# Side-chain replacements in a minibinder against a nitrogen fixation protein

The target is a nitrogen fixation protein from Alphaproteobacteria, possibly just one domain of it, and the binder is a 93-residue miniprotein. Every structure and binding outcome here is computed, not measured.

Target sequence: MTTRIDCPSAQPGSRTSRVFGVMTGPVSRRRVGYLTSTVEATPDLLAKSGDAKPTQVFRIAAPCAKSACRHFNGTCSLAQRVVDFLPPVVSALPPCQIRSTCRWYLEQGAEACLRCPQVTTDKADATEEEIRIADAGDNQPGPGPSGA

Starting binder: QIEFNPNYSDYSDDDGGVSEDQQVRNIARPFKIFLYIMAEEGVSPSEMRRQADKFMRRLRKHSRLSERRYLRVLRTVKRNLDEVIREYLLANQ

Structure prediction before any mutation:
Amino acid sequence: MTTRIDCPSAQPGSRTSRVFGVMTGPVSRRRVGYLTSTVEATPDLLAKSGDAKPTQVFRIAAPCAKSACRHFNGTCSLAQRVVDFLPPVVSALPPCQIRSTCRWYLEQGAEACLRCPQVTTDKADATEEEIRIADAGDNQPGPGPSGA
Amino acid sequence: QIEFNPNYSDYSDDDGGVSEDQQVRNIARPFKIFLYIMAEEGVSPSEMRRQADKFMRRLRKHSRLSERRYLRVLRTVKRNLDEVIREYLLANQ
């Protein structure tokens, strides 16, 4: 039971993926509506997102991929960025059913949980990618004179 | 017993420029997703109905929706409940 460590912001795609919440709220203020137990993220259930991506509708947990995850280098950089860059959006720990095995909770504690309800997997992944691209652009050598 | 815990107080008629129809969908659809989750878990139609009644009671008590908007959500939730129960019964033949 306690040897598994889960990512709380997983993409769908494995039979070990579990849904622990449903995204709710006004468009400007999306939050996780927590389930009191997790359910298997089956293809049939995920298809109920319709035209929306499953990660826009469901919050999905899956085993932390560790070194296979682009956010992981000994610790989870996404968990750290959630705590460093997002404001808390709840005043008490939400009723999360994966907390005891959650990589973010194990590394960052309650501070991650106070911020987690606002996170969507696609936005978090895109923000990290945008920063990487900007850093690569800063590596350009100075412009040379024209082709001469 | 699986339950769904949205924050009902976040809902009001003033939702940042979205249309009334879109707001009704934004309130009703997460609960429709929860109905599908209950169906996957084998929850009975009578318990699904109880959960829909509970959702609507909590929305009425805790949200800031006008009565007109509340009633539109109620009609949508009832329609969605009937749809999900029908699909559930077909899937369990």

The binder's N-terminal loop lies along a target strand, with E3 and N5 forming backbone hydrogen bonds to target T36 and Y34, and F4 resting on target V22, T24 and G33. Binder D10, Y11 and D15 meet the target loop around P26. From the binder's first helix, P30, I33, F34 and I37 cover a largely nonpolar surface that includes target V22, T24, L35, V39, L45, V57 and F58. Binder E87, in the third helix, forms a salt bridge with target K48.

Each trial makes replacements in the parent sequence, the best design so far, and is compared with it.

## Trial 1: F4H and E40N

With F4H and E40N, predicted binding is reduced. The phenyl ring of F4 covers target V22, T24 and G33, whereas the smaller, more polar histidine only grazes T24. In the first helix, N40 gives up the glutamate's contact with target L45. Binder E3 also lets go of target T36, suggesting a loosened N-terminal loop.

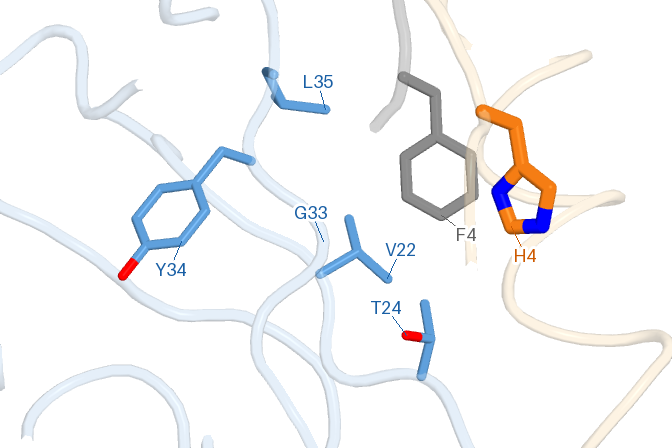
F4H near target V22, T24, G33, Y34 and L35, with the old side chain gray, the new one orange and target residues blue. Throughout, dashed lines are the polar contacts of just the one model drawn; the text counts only contacts that most of the models share.

## Trial 2: F4K and R29Q

The F4K and R29Q variant comes out behind in the prediction. Binder Q29 keeps the arginine's hydrogen bond to the backbone of target S49, but K4 leaves the phenylalanine's patch and just brushes target Y34. The binder shifts, and E3 and N5 lose their backbone bonds. A flexible, charged chain is probably a poor substitute for a flat, nonpolar ring here.

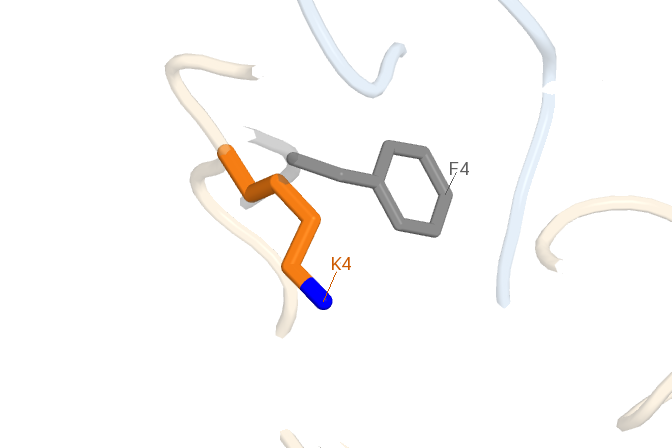
F4K with the old binder laid onto the new pose, where no target residue is near enough to draw.

## Trial 3: D15N, P30Q, F34M and Y36E

The modelled interface deteriorates sharply with D15N, P30Q, F34M and Y36E. Binder N15 slips back from target P26, but M34 still meets target L35, Q30 adds a hydrogen bond to the backbone of target G25, and E36 adds a salt bridge with target K48. These contacts do not explain so large a drop. The starting design remains the parent.

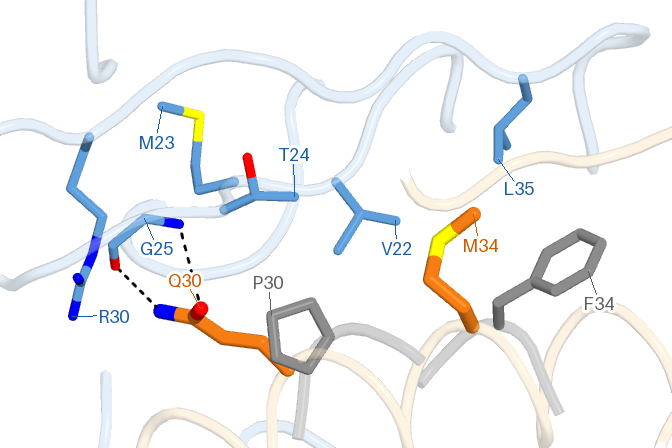
P30Q and F34M among target V22, M23, T24, G25, R30 and L35.

## Trial 4: I2E, Y11A, E41D and E87R

Combining I2E, Y11A, E41D and E87R greatly reduces predicted binding. No reliable placement emerges, so only the old contacts offer clues. Alanine removes the tyrosine that lies on target G25 and P26, aspartate shortens the side chain reaching target V39, and arginine puts a positive charge where E87 pairs with target K48. Any of these could contribute.

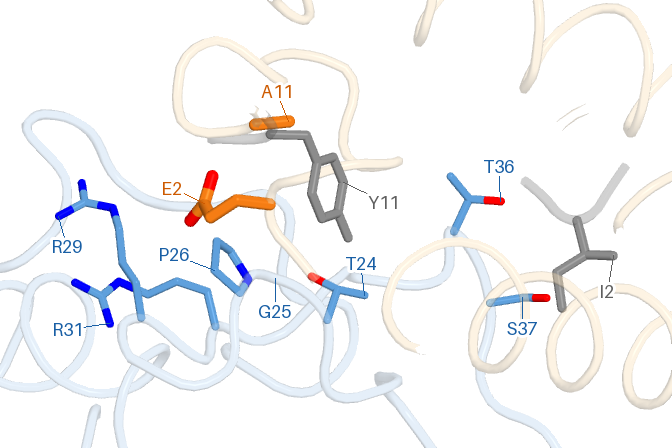
I2E and Y11A, with the variant laid onto the earlier pose, near target T24, G25, P26, R29, R31, T36 and S37.

## Trial 5: E3I and Y36H

After E3I and Y36H, the modelled interaction gets much weaker. Binder H36 still leans on target K48, and I3 still touches target T36, but the backbone hydrogen bonds from positions 3 and 5 disappear. Although those bonds involve main-chain atoms, side chains can influence whether a loop lines up to make them, which may be the trouble here.

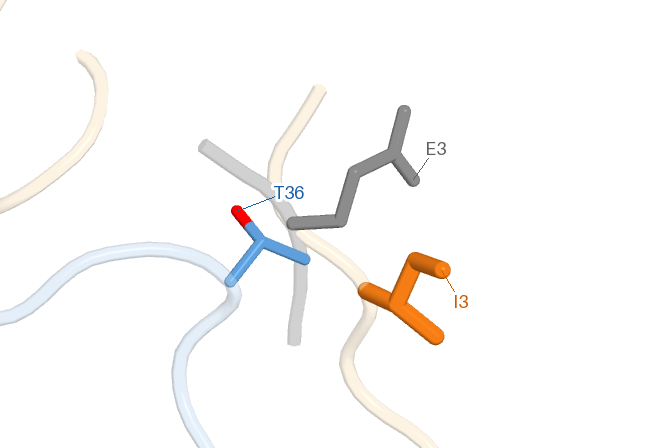
E3I beside target T36.

## Trial 6: I37E and E41R

I37E with E41R falls far behind in the prediction. In the parent's first helix, I37 fits among target L35, V39 and L45. Glutamate keeps only L35 of these and hydrogen-bonds to target T36 and S37, while R41 leaves target V39 for T36. The binder moves and its E3 detaches. The new polar bonds apparently cannot make up for the lost packing and loop attachment.

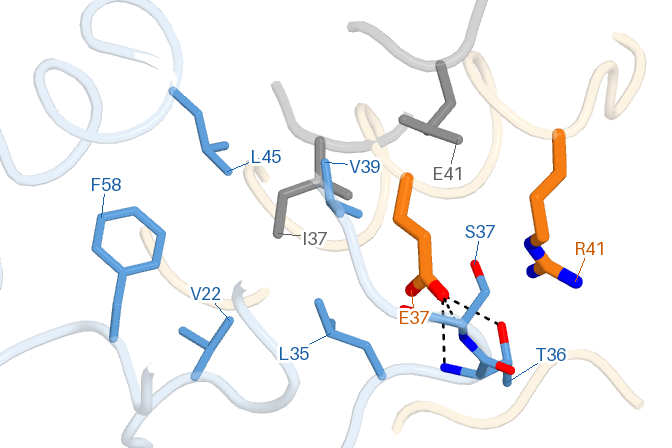
I37E and E41R with target V22, L35, T36, S37, V39, L45 and F58.

## Trial 7: E3F, F4L, Y36F and I37P

Predicted binding drops steeply with E3F, F4L, Y36F and I37P. Binder F36 preserves the contact with target K48, but F3 has no lasting partner, L4 only skims target G33 and Y34, and the loop's backbone bonds are gone. P37 retains just target V39, and proline, lacking a backbone NH, may also distort the helix.

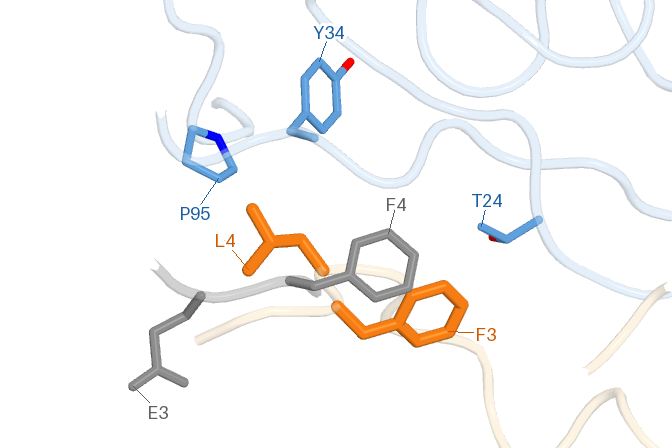
F4L and E3F, with the old binder laid onto the new pose, near target T24, Y34 and P95.

## Trial 8: Q1Y, Y11G, P30K and E41L

The variant carrying Q1Y, Y11G, P30K and E41L comes out far behind in the prediction. The model cannot place it with confidence. Glycine strips away the ring lying on target G25 and P26, and lysine puts a long, charged chain where a compact proline meets target T24. Both are plausible costs, but neither can be separated from the other replacements.

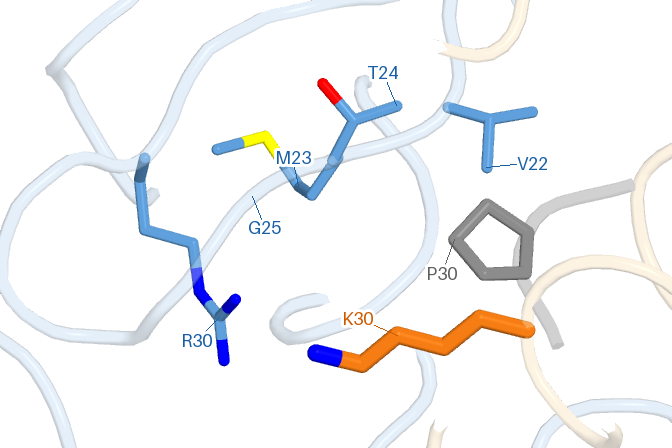
P30K near target V22, M23, T24, G25 and R30.

## Trial 9: N5G, R29E, I33F and F34W

With N5G, R29E, I33F and F34W, the modelled interface deteriorates badly. The bound arrangement is again uncertain. In the parent, I33 nestles among target V22, K48, V57 and F58, and F34 rests on target L35, so enlarging both may crowd the helix off that surface. Glycine could also loosen the segment paired with target Y34.

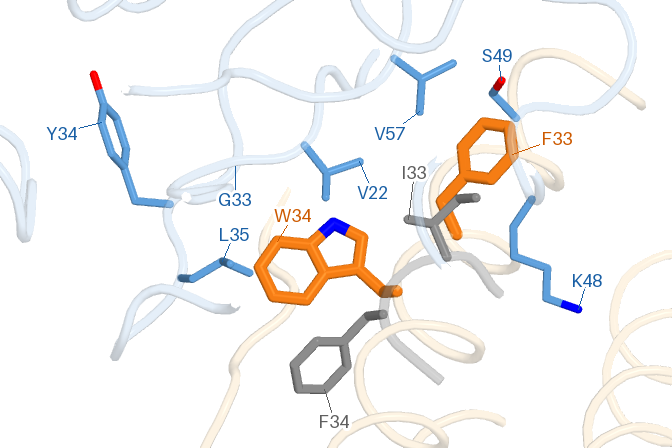
I33F and F34W with target V22, G33, Y34, L35, K48, S49 and V57.

## Trial 10: E3D, N26P, P30T and E41Q

E3D, N26P, P30T and E41Q together make the modelled interaction far weaker. Binder D3 keeps its hydrogen bonds to target T36 but no longer packs there, and D15 leaves target P26. T30 and Q41 still touch target T24 and V39, respectively. These modest changes hardly account for the result, though a new proline at 26 could strain the first helix.

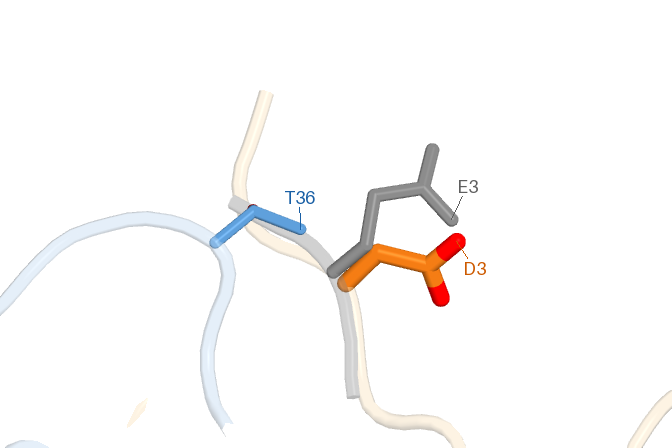
E3D next to target T36.

## Trial 11: R29H and V43Y

Predicted binding is improved by R29H and V43Y. The contacts offer no clear reason. Histidine gives up the arginine's hydrogen bond to target S49 and only grazes target K48, while binder position 43, in a loop, has no persistent contact before or after. Less positive charge near K48 might help, but the earlier variants with Q29 or E29 and other replacements lose ground.

Both replacements enter the parent sequence. In this model, binder I2 rests on target L35, N5 touches target P95, F4 no longer packs on target T24, and E40 lies near the similarly charged target D44.

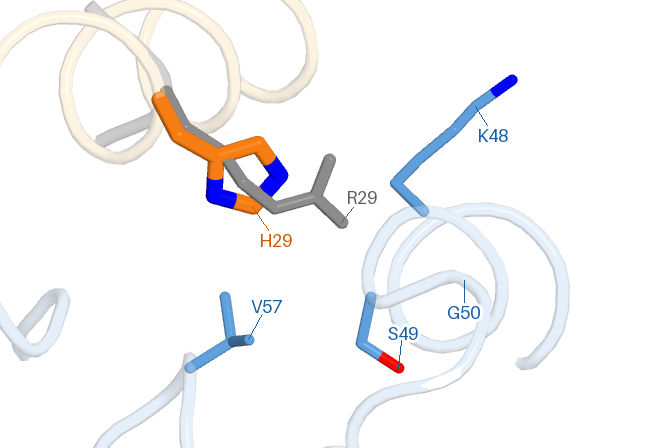
R29H near target K48, S49, G50 and V57.

## Trial 12: P6Y, N26L, I33K and E40L

Against the new parent, P6Y, N26L, I33K and E40L come out behind in the prediction. Binder Y6 stays on target T24, L26 remains peripheral, and L40 packs on target D44 and L45 without the charge repulsion. K33 keeps the isoleucine's neighbors and adds a hydrogen bond to the backbone of target K48. Bringing a charge into this mostly nonpolar site may outweigh those gains.

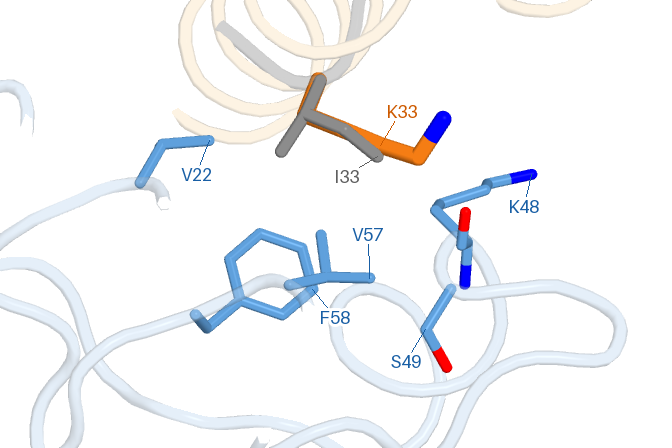
I33K among target V22, K48, S49, V57 and F58.

## Trial 13: I2F, P6V, N26T and Y36R

I2F, P6V, N26T and Y36R leave predicted binding essentially unchanged. Binder F2 extends from target L35 to V39, and T26 settles against target G25 and P26, while V6 largely withdraws from target T24. R36 still lies along target K48, but that lysine loses its salt bridge with binder E87. Gains and losses may cancel, and the parent is kept.

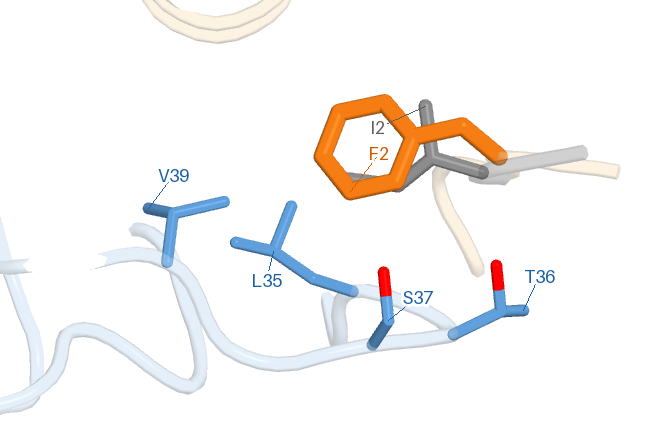
I2F with target L35, T36, S37 and V39.

## Trial 14: D15I and Y36E

The prediction is about level for D15I and Y36E. Binder I15 loses the aspartate's contact with target P26, which binder N26 picks up. E36 stays against target K48, and the salt bridge from binder E87 is again absent. Y36E is thus tolerated in this setting, hinting that the large loss in trial 3 involves its companions. Neither replacement is carried forward.

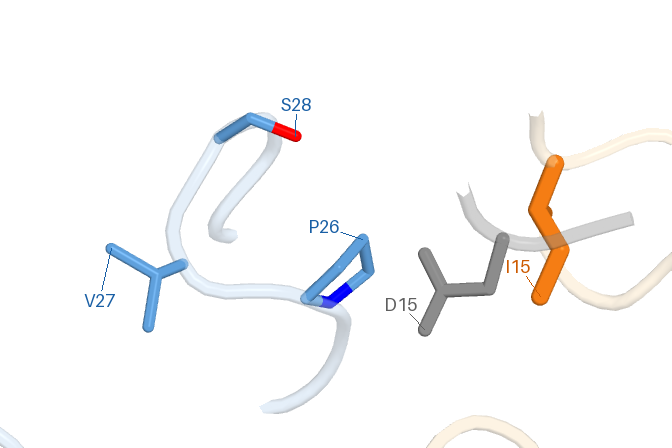
D15I near target P26, V27 and S28.

## Trial 15: P6K and E41D

With P6K and E41D, the modelled interface deteriorates markedly. Binder K6 keeps the proline's contact with target T24 and adds a hydrogen bond, while the shorter D41 hardly reaches target V39. Lost reach could matter, as could trading a rigid proline for a flexible, charged residue in the loop.

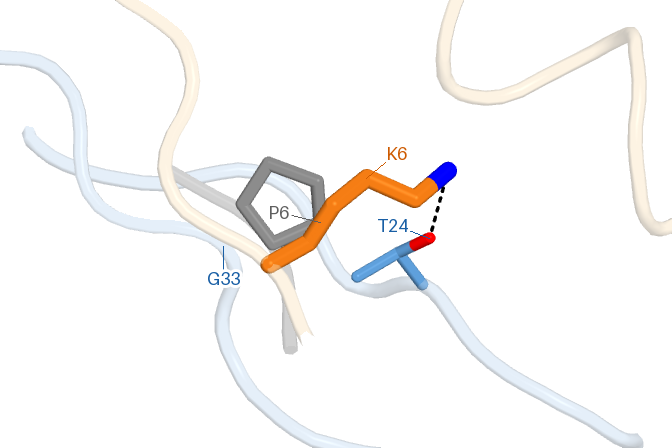
P6K beside target T24 and G33.

## Trial 16: P6K and I33L

Pairing P6K with I33L also makes the modelled interaction much weaker. Binder K6 again bonds to target T24, and L33 touches the same target residues as the isoleucine, so no missing contact explains the drop. P6K is the common suspect in this trial and the previous one, although leucine's different branching may also fit less well.

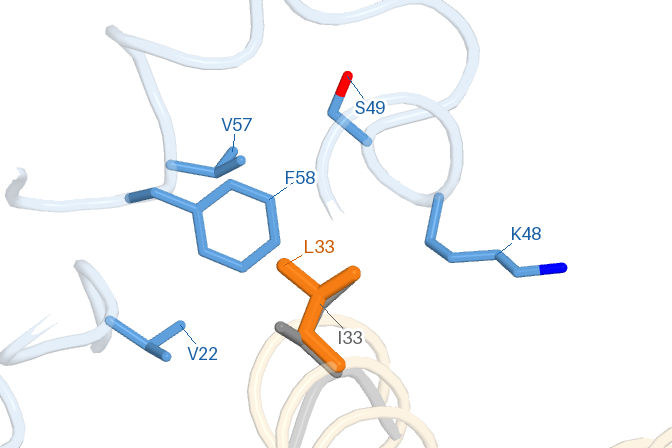
I33L among target V22, K48, S49, V57 and F58.

## Trial 17: E3Q and P30L

Predicted binding is greatly reduced with E3Q and P30L. Binder Q3 preserves all the glutamate's contacts with target T36, and L30 spreads from target T24 onto M23, yet binder I37 loses target L35. A bulkier residue at 30 may change how the helix sits, but the contacts leave the size of the loss unexplained.

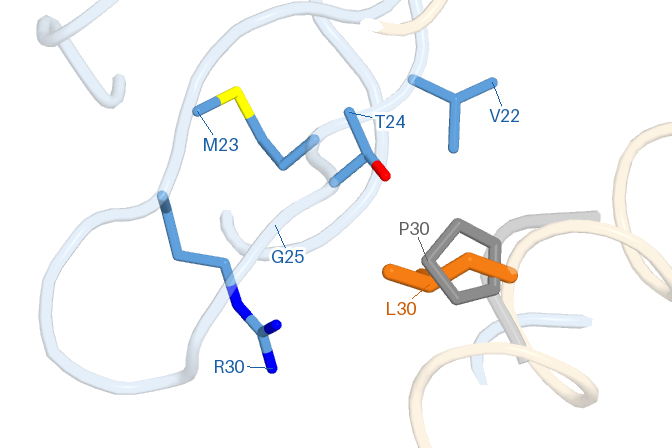
P30L with target V22, M23, T24, G25 and R30.

## Trial 18: N5Q, D10E, D15V and Q23N

N5Q, D10E, D15V and Q23N make the modelled interaction stronger. Binder Q5 keeps the backbone bond to target Y34 and the contact with target P95, and now reaches target T36. E10 leaves target P26 but forms salt bridges with both target R29 and R31, where aspartate pairs only with R29. Nonpolar V15 stays on the ring of target P26, N23 has no regular partner, and binder I37 gains target F58.

The extra methylene at positions 5 and 10 plausibly supplies useful reach, though no replacement is isolated. All four are carried forward.

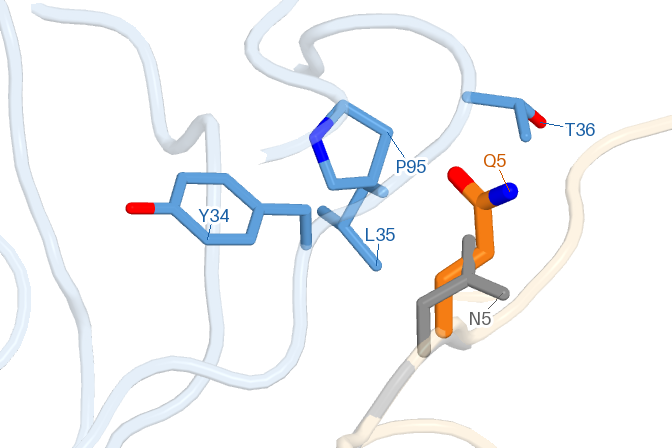
N5Q with target Y34, L35, T36 and P95.

## The resulting design

The best design carries N5Q, D10E, D15V, Q23N, R29H and V43Y. Its interface is modelled with confidence, and it comes out far ahead of the starting design in the prediction.

Final binder: QIEFQPNYSEYSDDVGGVSEDQNVRNIAHPFKIFLYIMAEEGYSPSEMRRQADKFMRRLRKHSRLSERRYLRVLRTVKRNLDEVIREYLLANQ

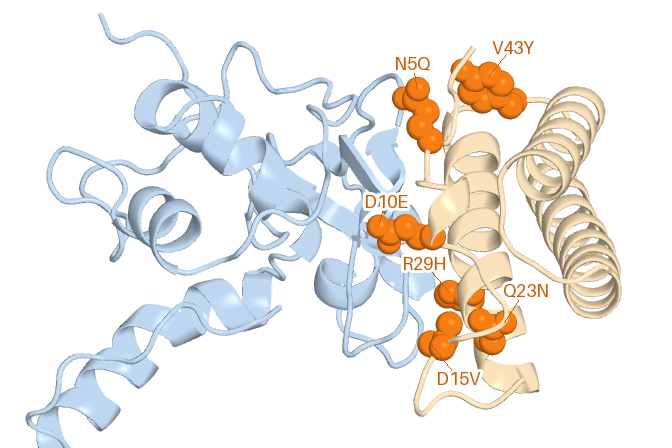
The whole final complex, with the target pale blue, the binder pale orange and the side chains that differ from the start as orange spheres.

## What this target wants from a binder

The predictions favor an N-terminal loop paired with the backbone of target Y34 and T36, using glutamate at binder position 3, phenylalanine at 4 over target V22 and G33, and glutamine at 5. Further along, they favor glutamate at 10, facing target R29 and R31, and accept valine at 15 against target P26.

In the binder's first helix, they favor compact P30 on target T24, hydrophobic I33, F34 and I37 across the nonpolar surface, and E41 long enough to reach target V39. Every variant altering one of these loses ground, though always with other replacements present. Binder position 36 is more permissive, and the salt bridge from E87 to target K48, retained in the final design, appears dispensable in some variants.

The predictions disfavor charges at binder positions 33 and 37, lysine at 6, removal of the ring at 4 or 11, and changes that unpair the loop. An added hydrogen bond or salt bridge does not by itself signal better predicted binding.